The binder covers a surface of β-strands and loops on a bacterial protein containing an intracellular proteinase inhibitor BsuPI domain. Nonpolar side chains line this surface, with charged ones among them. All structures and binding effects here are computed, and none has been checked by experiment.

The target: MLLLALLMGGLQEAGARPNPQALSARIEVREHTARAILFELRVRNDSGHRLTLALGGRPAYNVLVKRPDGTLIWEWQRGQIVQQILEYRSLDPGEELHFEATWKLVDARGRRVPAGEYLVHGVLNLEPPETLVTDSLRVRVAPAKRRRSAK

The starting design, a 65-residue minibinder: SKEQRKKIYEQAQELARIAAEKGITDEEEFKKFVRENYPDLGLNDEEFKYLMYYALKFFKRYNPQ

A model of the two together, with the target as the first chain:
């Protein structure tokens, strides 16, 4: 067993890391206006196999908006009618699910949030209690403009 | 029972959401918050373990690392 066998051994250990039986998820801004941010949650089958997912609810997704200190200020599902059912969806390798949610720059009470930075996560509810949560997406809300024109 | 477990599951979700809205992001602080609300929920010890299990799952949903 020469140097090449040791290199192959190390390579196999690193290769075991890219053997996911799992999904990947990301959330992105699709549109950002003075009054709203449109988010898109994308969930991709990275496992290399056809998967059948049990989705927890209809709709099964959520979007969370938090202050940098971690305080939850808004979540998309709070404004939705959610059926408490399992819904099955098959995904081929590399296939993506796409979900959209619009945040009107308001808190849970419907008040415009202060200008500043916010942290956003997408969530996909799988078979309870399992969930898939994206990394944090940082978004900036601009100060509200003062306008007196009757446009 | 299945209906009781569903009710506890929904209670766990609500507790985690309330804690998140209060800015509770520390796991030990969250466990304390759940314990403070346990007497108001009228749960026995087995039901409380079920509640805490799901409450921690929801807590992590609101506080991903």
């Amino acid at each position: 067993m020469l140097l090449l066998a040791l290199l192959m051994g190390g390579l196999q250990e690193a290769g075991a890391r890219p053997n996911p039986q799992a999904l990947s998820a990301r959330i992105e801004v699709r549109e950002h206006t003075a009054r709203a941010i449109l988010f898109e949650l994308r969930v991709r089958n990275d496992s290399g196999h056809r998967l059948t997912l049990a989705l927890g609810g209809r709709p099964a997704y959520n979007v969370l908006v938090k202050r940098p200190d971690g305080t939850l200020i808004w979540e998309w599902q709070r404004g939705q009618i959610v059926q408490q059912i399992l819904e099955y969806r098959s995904l081929d390798p590399g296939e993506e699910l796409h979900f959209e949610a619009t945040w009107k720059l308001v808190d849970a009470r419907g008040r415009r949030v202060p200008a500043g930075e916010y942290l956003v996560h997408g969530v996909l509810n799988l078979e309870p209690p399992e969930t898939l949560v994206t990394d944090s997406l940082r978004v900036r809300v601009a100060p509200a403009k003062r306008r007196r024109s009757a446009k | 029972s299945k209906e009781q477990r569903k009710k506890i599951y929904e209670q766990a979700q609500e507790l985690a959401r309330i804690a998140a809205e209060k800015g509770i992001t520390d796991e030990e602080e969250f466990k304390k918050f759940v314990r403070e609300n346990y007497p108001d929920l009228g749960l026995n010890d087995e039901e409380f373990k079920y509640l805490m299990y799901y409450a921690l799952k929801f807590f992590k949903r609101y506080n991903p690392q």

The binder's first helix lies against target L72, R78 and P128. Its third helix and tail reach from target P129 across V123 and H121 to L64 and E75.

## Candidate 1

With T25H + Y54I + R61N, the binder is predicted to be much looser than the starting design. Originally, binder T25 rests on target G70 and Y54 on target P129, while R61 lies across target V123 and T131 and hydrogen-bonds to N125. The variant has no reliable placement. Isoleucine and asparagine may be too short to maintain those contacts.

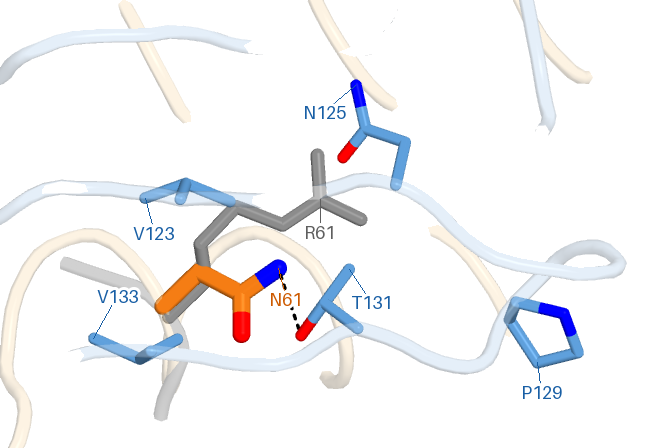
R61N near target V123, N125 and T131, with the old side chain gray, the new one orange and target residues blue. Throughout, dashed lines are the polar contacts of just the one model drawn; the text goes by what most predictions agree on, which may be fewer bonds.

## Candidate 2

If R17K + E21D + P64F is tested, it should come out far behind the starting design. Binder R17 sits near the like-charged target R78, E21 forms a salt bridge with R78, and P64 touches target H121 and V133. The modeled complex becomes uncertain. Lysine keeps the charge repulsion, aspartate shortens the acid's reach, and phenylalanine may crowd the tail.

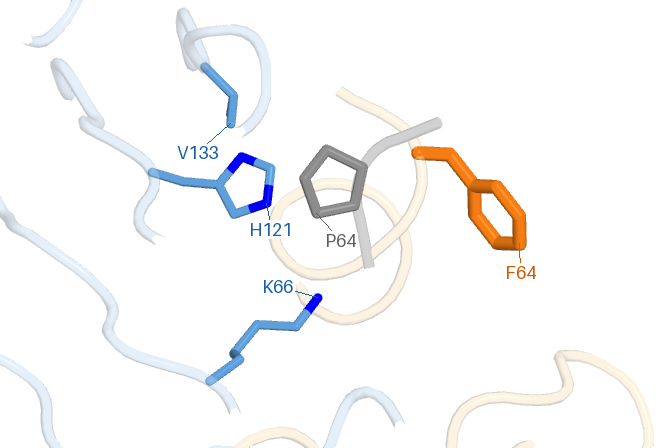
P64F overlaid on the earlier pose, near target H121 and V133.

## Candidate 3

Applied to the starting design, D40K + Y50L + K60E favors binding in the prediction. None of these positions, in the second and third helices, touches the target consistently before or after. Elsewhere, binder R17 settles against target R78, R61 trades its contact with target V123 for hydrogen bonds involving H121 and P129, and P64 leaves target V133. Any benefit seems indirect. All three substitutions carry forward.

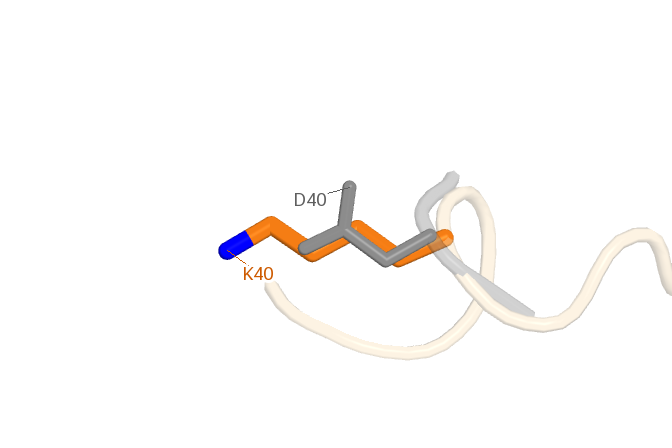
D40K, with no target residue close enough to draw.

## Candidate 4

Y53W + K57M + R61K gives what is expected to be a much poorer binder than the best design so far. Binder Y53 and K57 both lean on target P129, and R61 hydrogen-bonds to target H121, N125 and P129. No dependable pose emerges. Tryptophan may be too bulky, and lysine keeps arginine's charge without its branched hydrogen-bonding tip.

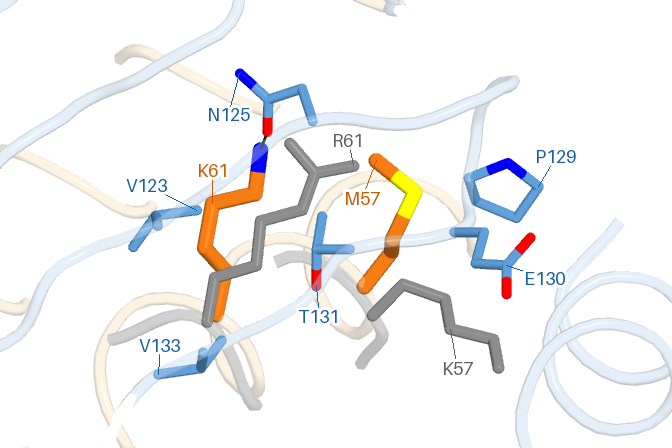
R61K and K57M near target N125, P129 and T131.

## Candidate 5

Modeling E10M + Q13N + E21N suggests far poorer binding than the best design so far. In the first helix, E10 only grazes target Q84, Q13 has no regular partner, and E21 pairs with target R78. The variant's position is unresolved. The lost charge pair could matter, as could adding two asparagines, which are poor helix formers.

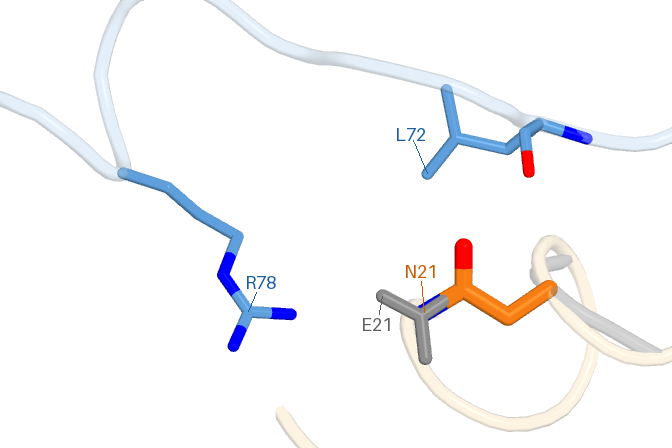
E21N overlaid on the earlier pose, near target L72 and R78.

## Candidate 6

K6M + E10R + R61P is predicted to leave the binder much looser than the best design so far. Binder positions 6 and 10 lose their faint contact with target Q84. P61 touches target V123 but gives up arginine's hydrogen bonds and its contact with T131. Binder R17 gains a salt bridge to target E75, and P64 regains target V133. Proline lacks a backbone NH and may distort the third helix.

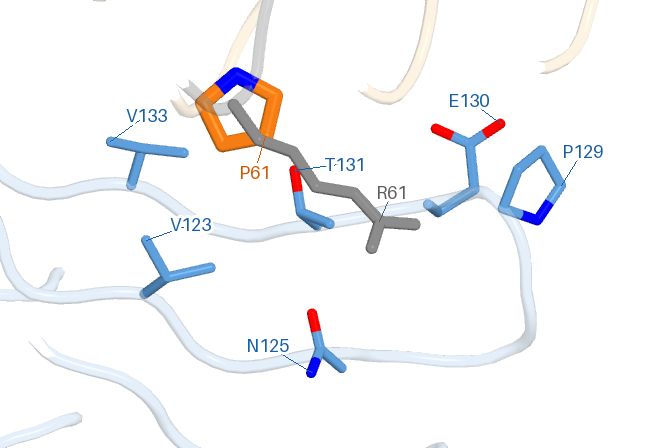
R61P near target V123, N125 and T131.

## Candidate 7

If E10L + P64L is tested, it should come out behind the best design so far. Binder L10 presses on target Q84. The tail's new leucine touches target V133 and makes backbone hydrogen bonds with K66 and H121, while binder R61 loses its own bond to H121. The first helix also gains contacts, including a salt bridge from E14 to target R78. These contacts do not explain the decline, though losing proline's rigidity might.

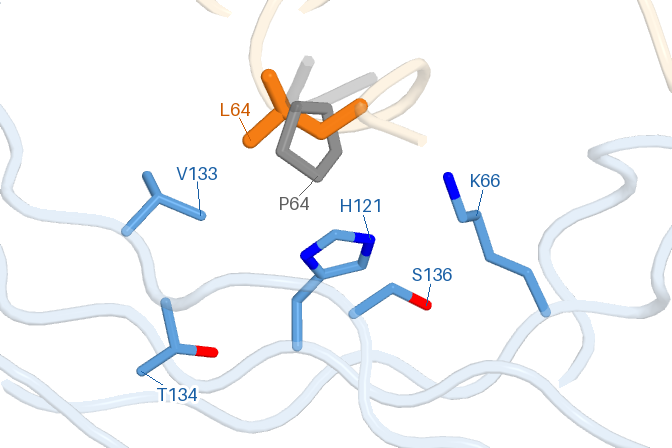
P64L near target K66, H121 and V133.

## Candidate 8

Applied to the best design so far, A20N + T25N + Y62F strongly disfavors predicted binding. Binder A20 nestles against target L72, their backbones hydrogen-bonded, and T25 meets target G70. Binder Y62 lies on target L64 and L72 and hydrogen-bonds to K66 and E75. The variant finds no convincing fit. Phenylalanine lacks the hydroxyl that probably engages E75, and asparagine may crowd L72.

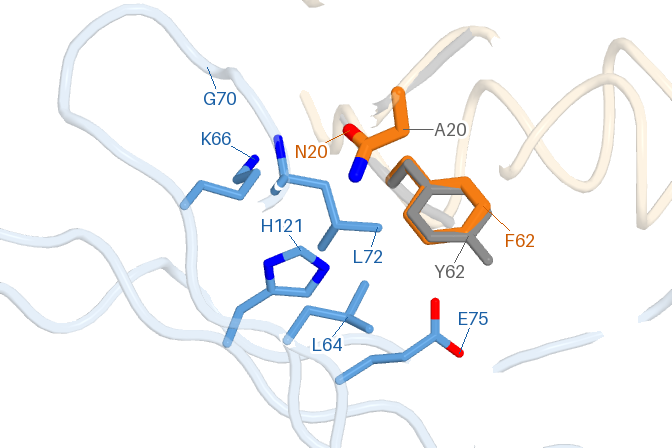
Y62F and A20N overlaid on the earlier pose, near target L64, L72 and E75.

## Candidate 9

E21Q + P64R makes for a much poorer predicted binder than the best design so far. Glutamine removes the charge that pairs with target R78. Arginine replaces the proline against target H121, bringing a positive charge near target K66. The new contacts cannot be read with confidence.

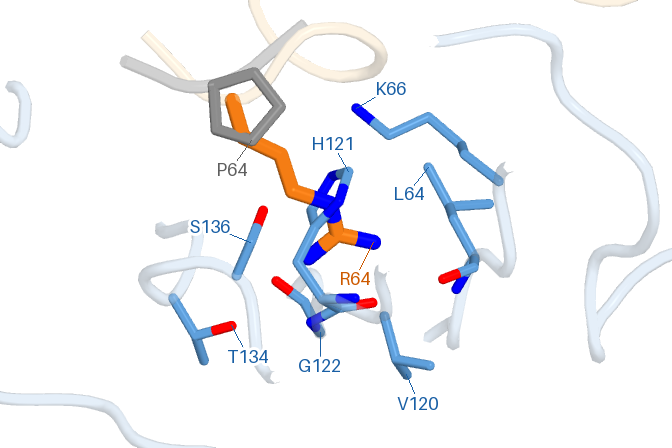
P64R overlaid on the earlier pose, near target K66 and H121.

## Candidate 10

Modeling Y9R + G23D + Y54L suggests far weaker binding than the best design so far. Binder Y9 covers target P128 and P129, Y54 also meets P129, and the loop residue G23 skims target T71. The variant does not dock reliably. Aromatic rings stack well against proline, so removing two plausibly loosens the hold on this target loop.

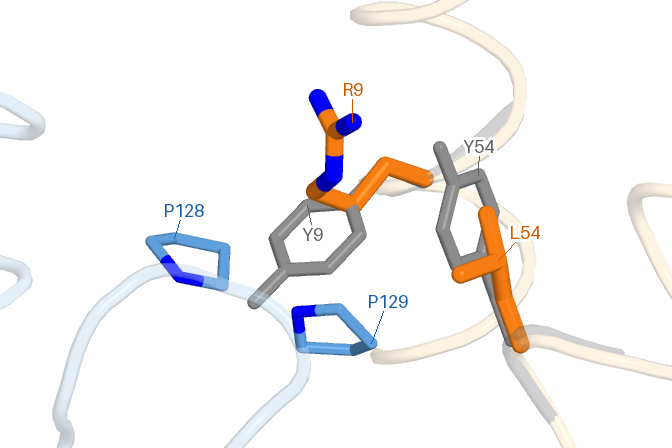
Y9R and Y54L overlaid on the earlier pose, near target P128 and P129.

## Candidate 11

With Y9R + R17M + A20P, the binder is expected to be much looser than the best design so far. The substitutions replace the first helix's contacts with the target prolines, R78 and L72, and no clear pose remains. Methionine removes the repulsion from R78, but the ring at binder position 9 is gone, and proline at 20 may bend the backbone that bonds to L72.

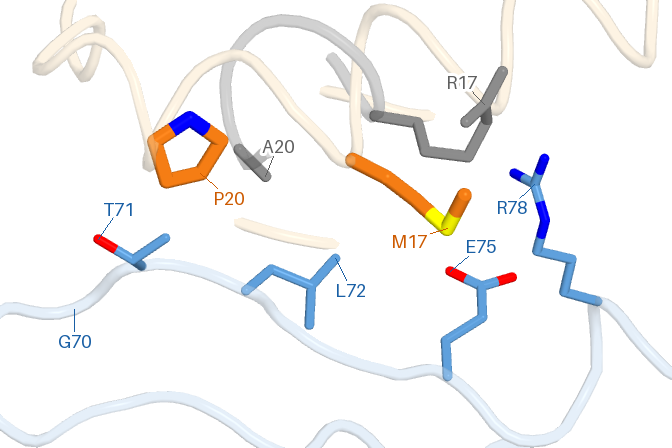
R17M and A20P near target L72, E75 and R78.

## Candidate 12

If R17T + E21V + Y62A is tested, it should fall far behind the best design so far. Both binder residues facing target R78 become β-branched, which suits a helix poorly. Alanine strips away the ring lying on target L64 and L72, along with the hydroxyl near E75. The resulting arrangement is uncertain.

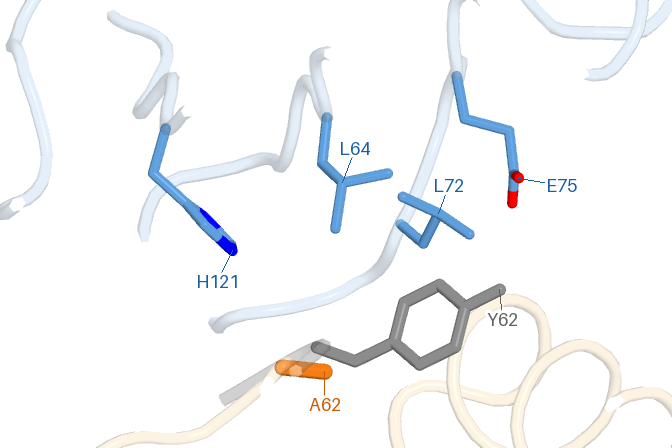
Y62A overlaid on the earlier pose, near target L64, L72 and E75.

## Candidate 13

Applied to the best design so far, L51N + R61M strongly favors predicted binding. Binder position 51 has no lasting target contact either way. M61 gives up arginine's hydrogen bonds and lies on target V123 and T131. Binder K57 gains a salt bridge to target E130, Y62 rests against target E75, and P64 returns to target V133.

A long, flexible, nonpolar side chain may suit this patch better than the asparagine, lysine or proline tried earlier, although R61M is never tested alone. Both substitutions carry forward.

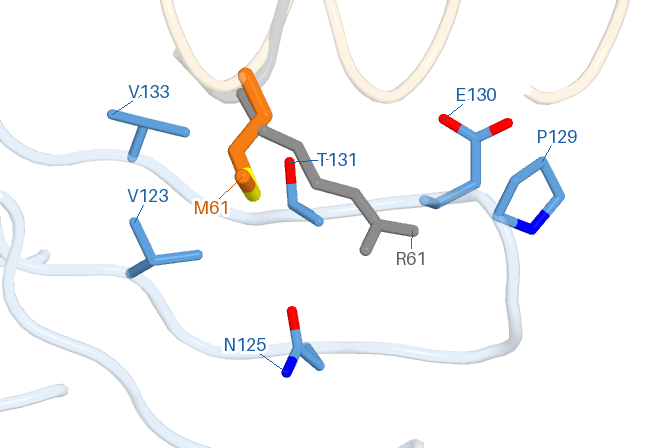
R61M near target V123, T131 and V133.

## Candidate 14

Q4R + R17Y + E21G yields a better predicted binder than the best design so far. Binder position 4 still has no regular partner. Y17 spreads across target L72, E75 and R78, where arginine touched only R78. G21 merely brushes target T71 and L72, and binder E14 takes over the salt bridge to R78.

Tyrosine plausibly offers a broad face without charge repulsion, and glycine may make room for it. E21 is evidently replaceable in this setting. All three substitutions carry forward.

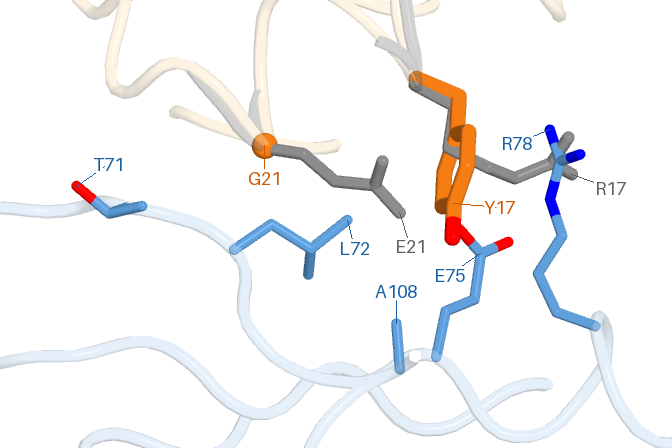
R17Y and E21G near target L72, E75 and R78.

## Candidate 15

Modeling Y17F + A20V + K57H suggests far poorer binding than the best design so far. The ring over target L72, E75 and R78 loses its hydroxyl, valine adds bulk against L72, and histidine is unlikely to preserve the salt bridge to target E130. With no trustworthy pose, these possible causes cannot be separated.

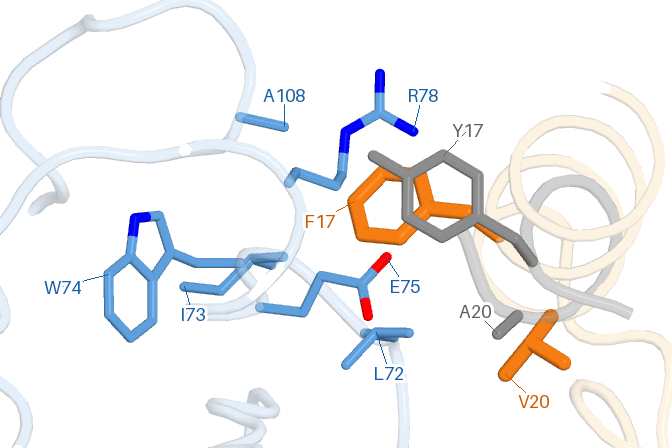
Y17F and A20V near target L72, E75 and R78.

## Candidate 16

E10Q + A20G + P64N is predicted to leave the binder much looser than the best design so far. Binder E10 has no consistent partner, but glycine removes the methyl group against target L72, and asparagine replaces the ring on target H121 and V133. The complex is poorly defined, perhaps because both changes trade nonpolar contact for flexibility.

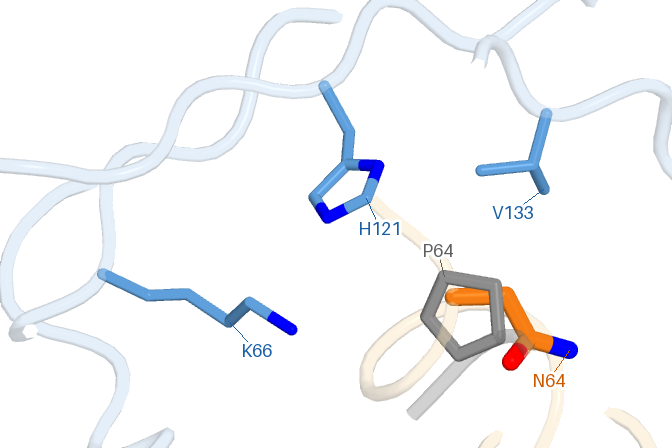
P64N overlaid on the earlier pose, near target H121 and V133.

## What this target wants

The best design overall is candidate 14, which combines Q4R + R17Y + E21G + D40K + Y50L + L51N + K60E + R61M. It has a confidently modeled interface and is predicted to bind far better than the start.

Its sequence: SKERRKKIYEQAQELAYIAAGKGITDEEEFKKFVRENYPKLGLNDEEFKLNMYYALKFFEMYNPQ

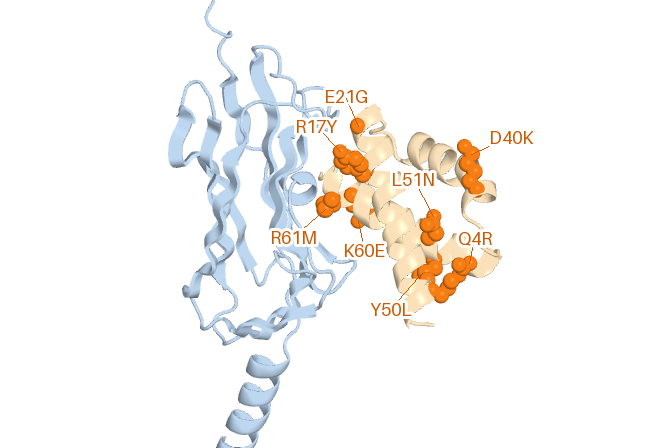
The final complex, with the target pale blue, the binder pale orange and side chains that differ from the start as orange spheres.

The predictions favor aromatic and nonpolar contacts across this surface. Binder Y9, Y53 and Y54 gather around the target's P128–P129 loop, while Y17 and Y62 flank target L72 and E75. Binder position 61 does best with methionine, covering target V123, T131 and V133. Small alanine at 20 fits against target L72, T25 meets target G70, and proline at 64 covers target H121 and V133. Salt bridges join binder E14 to target R78 and binder K57 to target E130.

The predictions disfavor prolines at binder positions 20 and 61, and every candidate that replaces A20, Y62, P64 or a tyrosine around the target prolines. Because the substitutions come in groups, these are preferences inferred from combinations, and no single residue's contribution is established.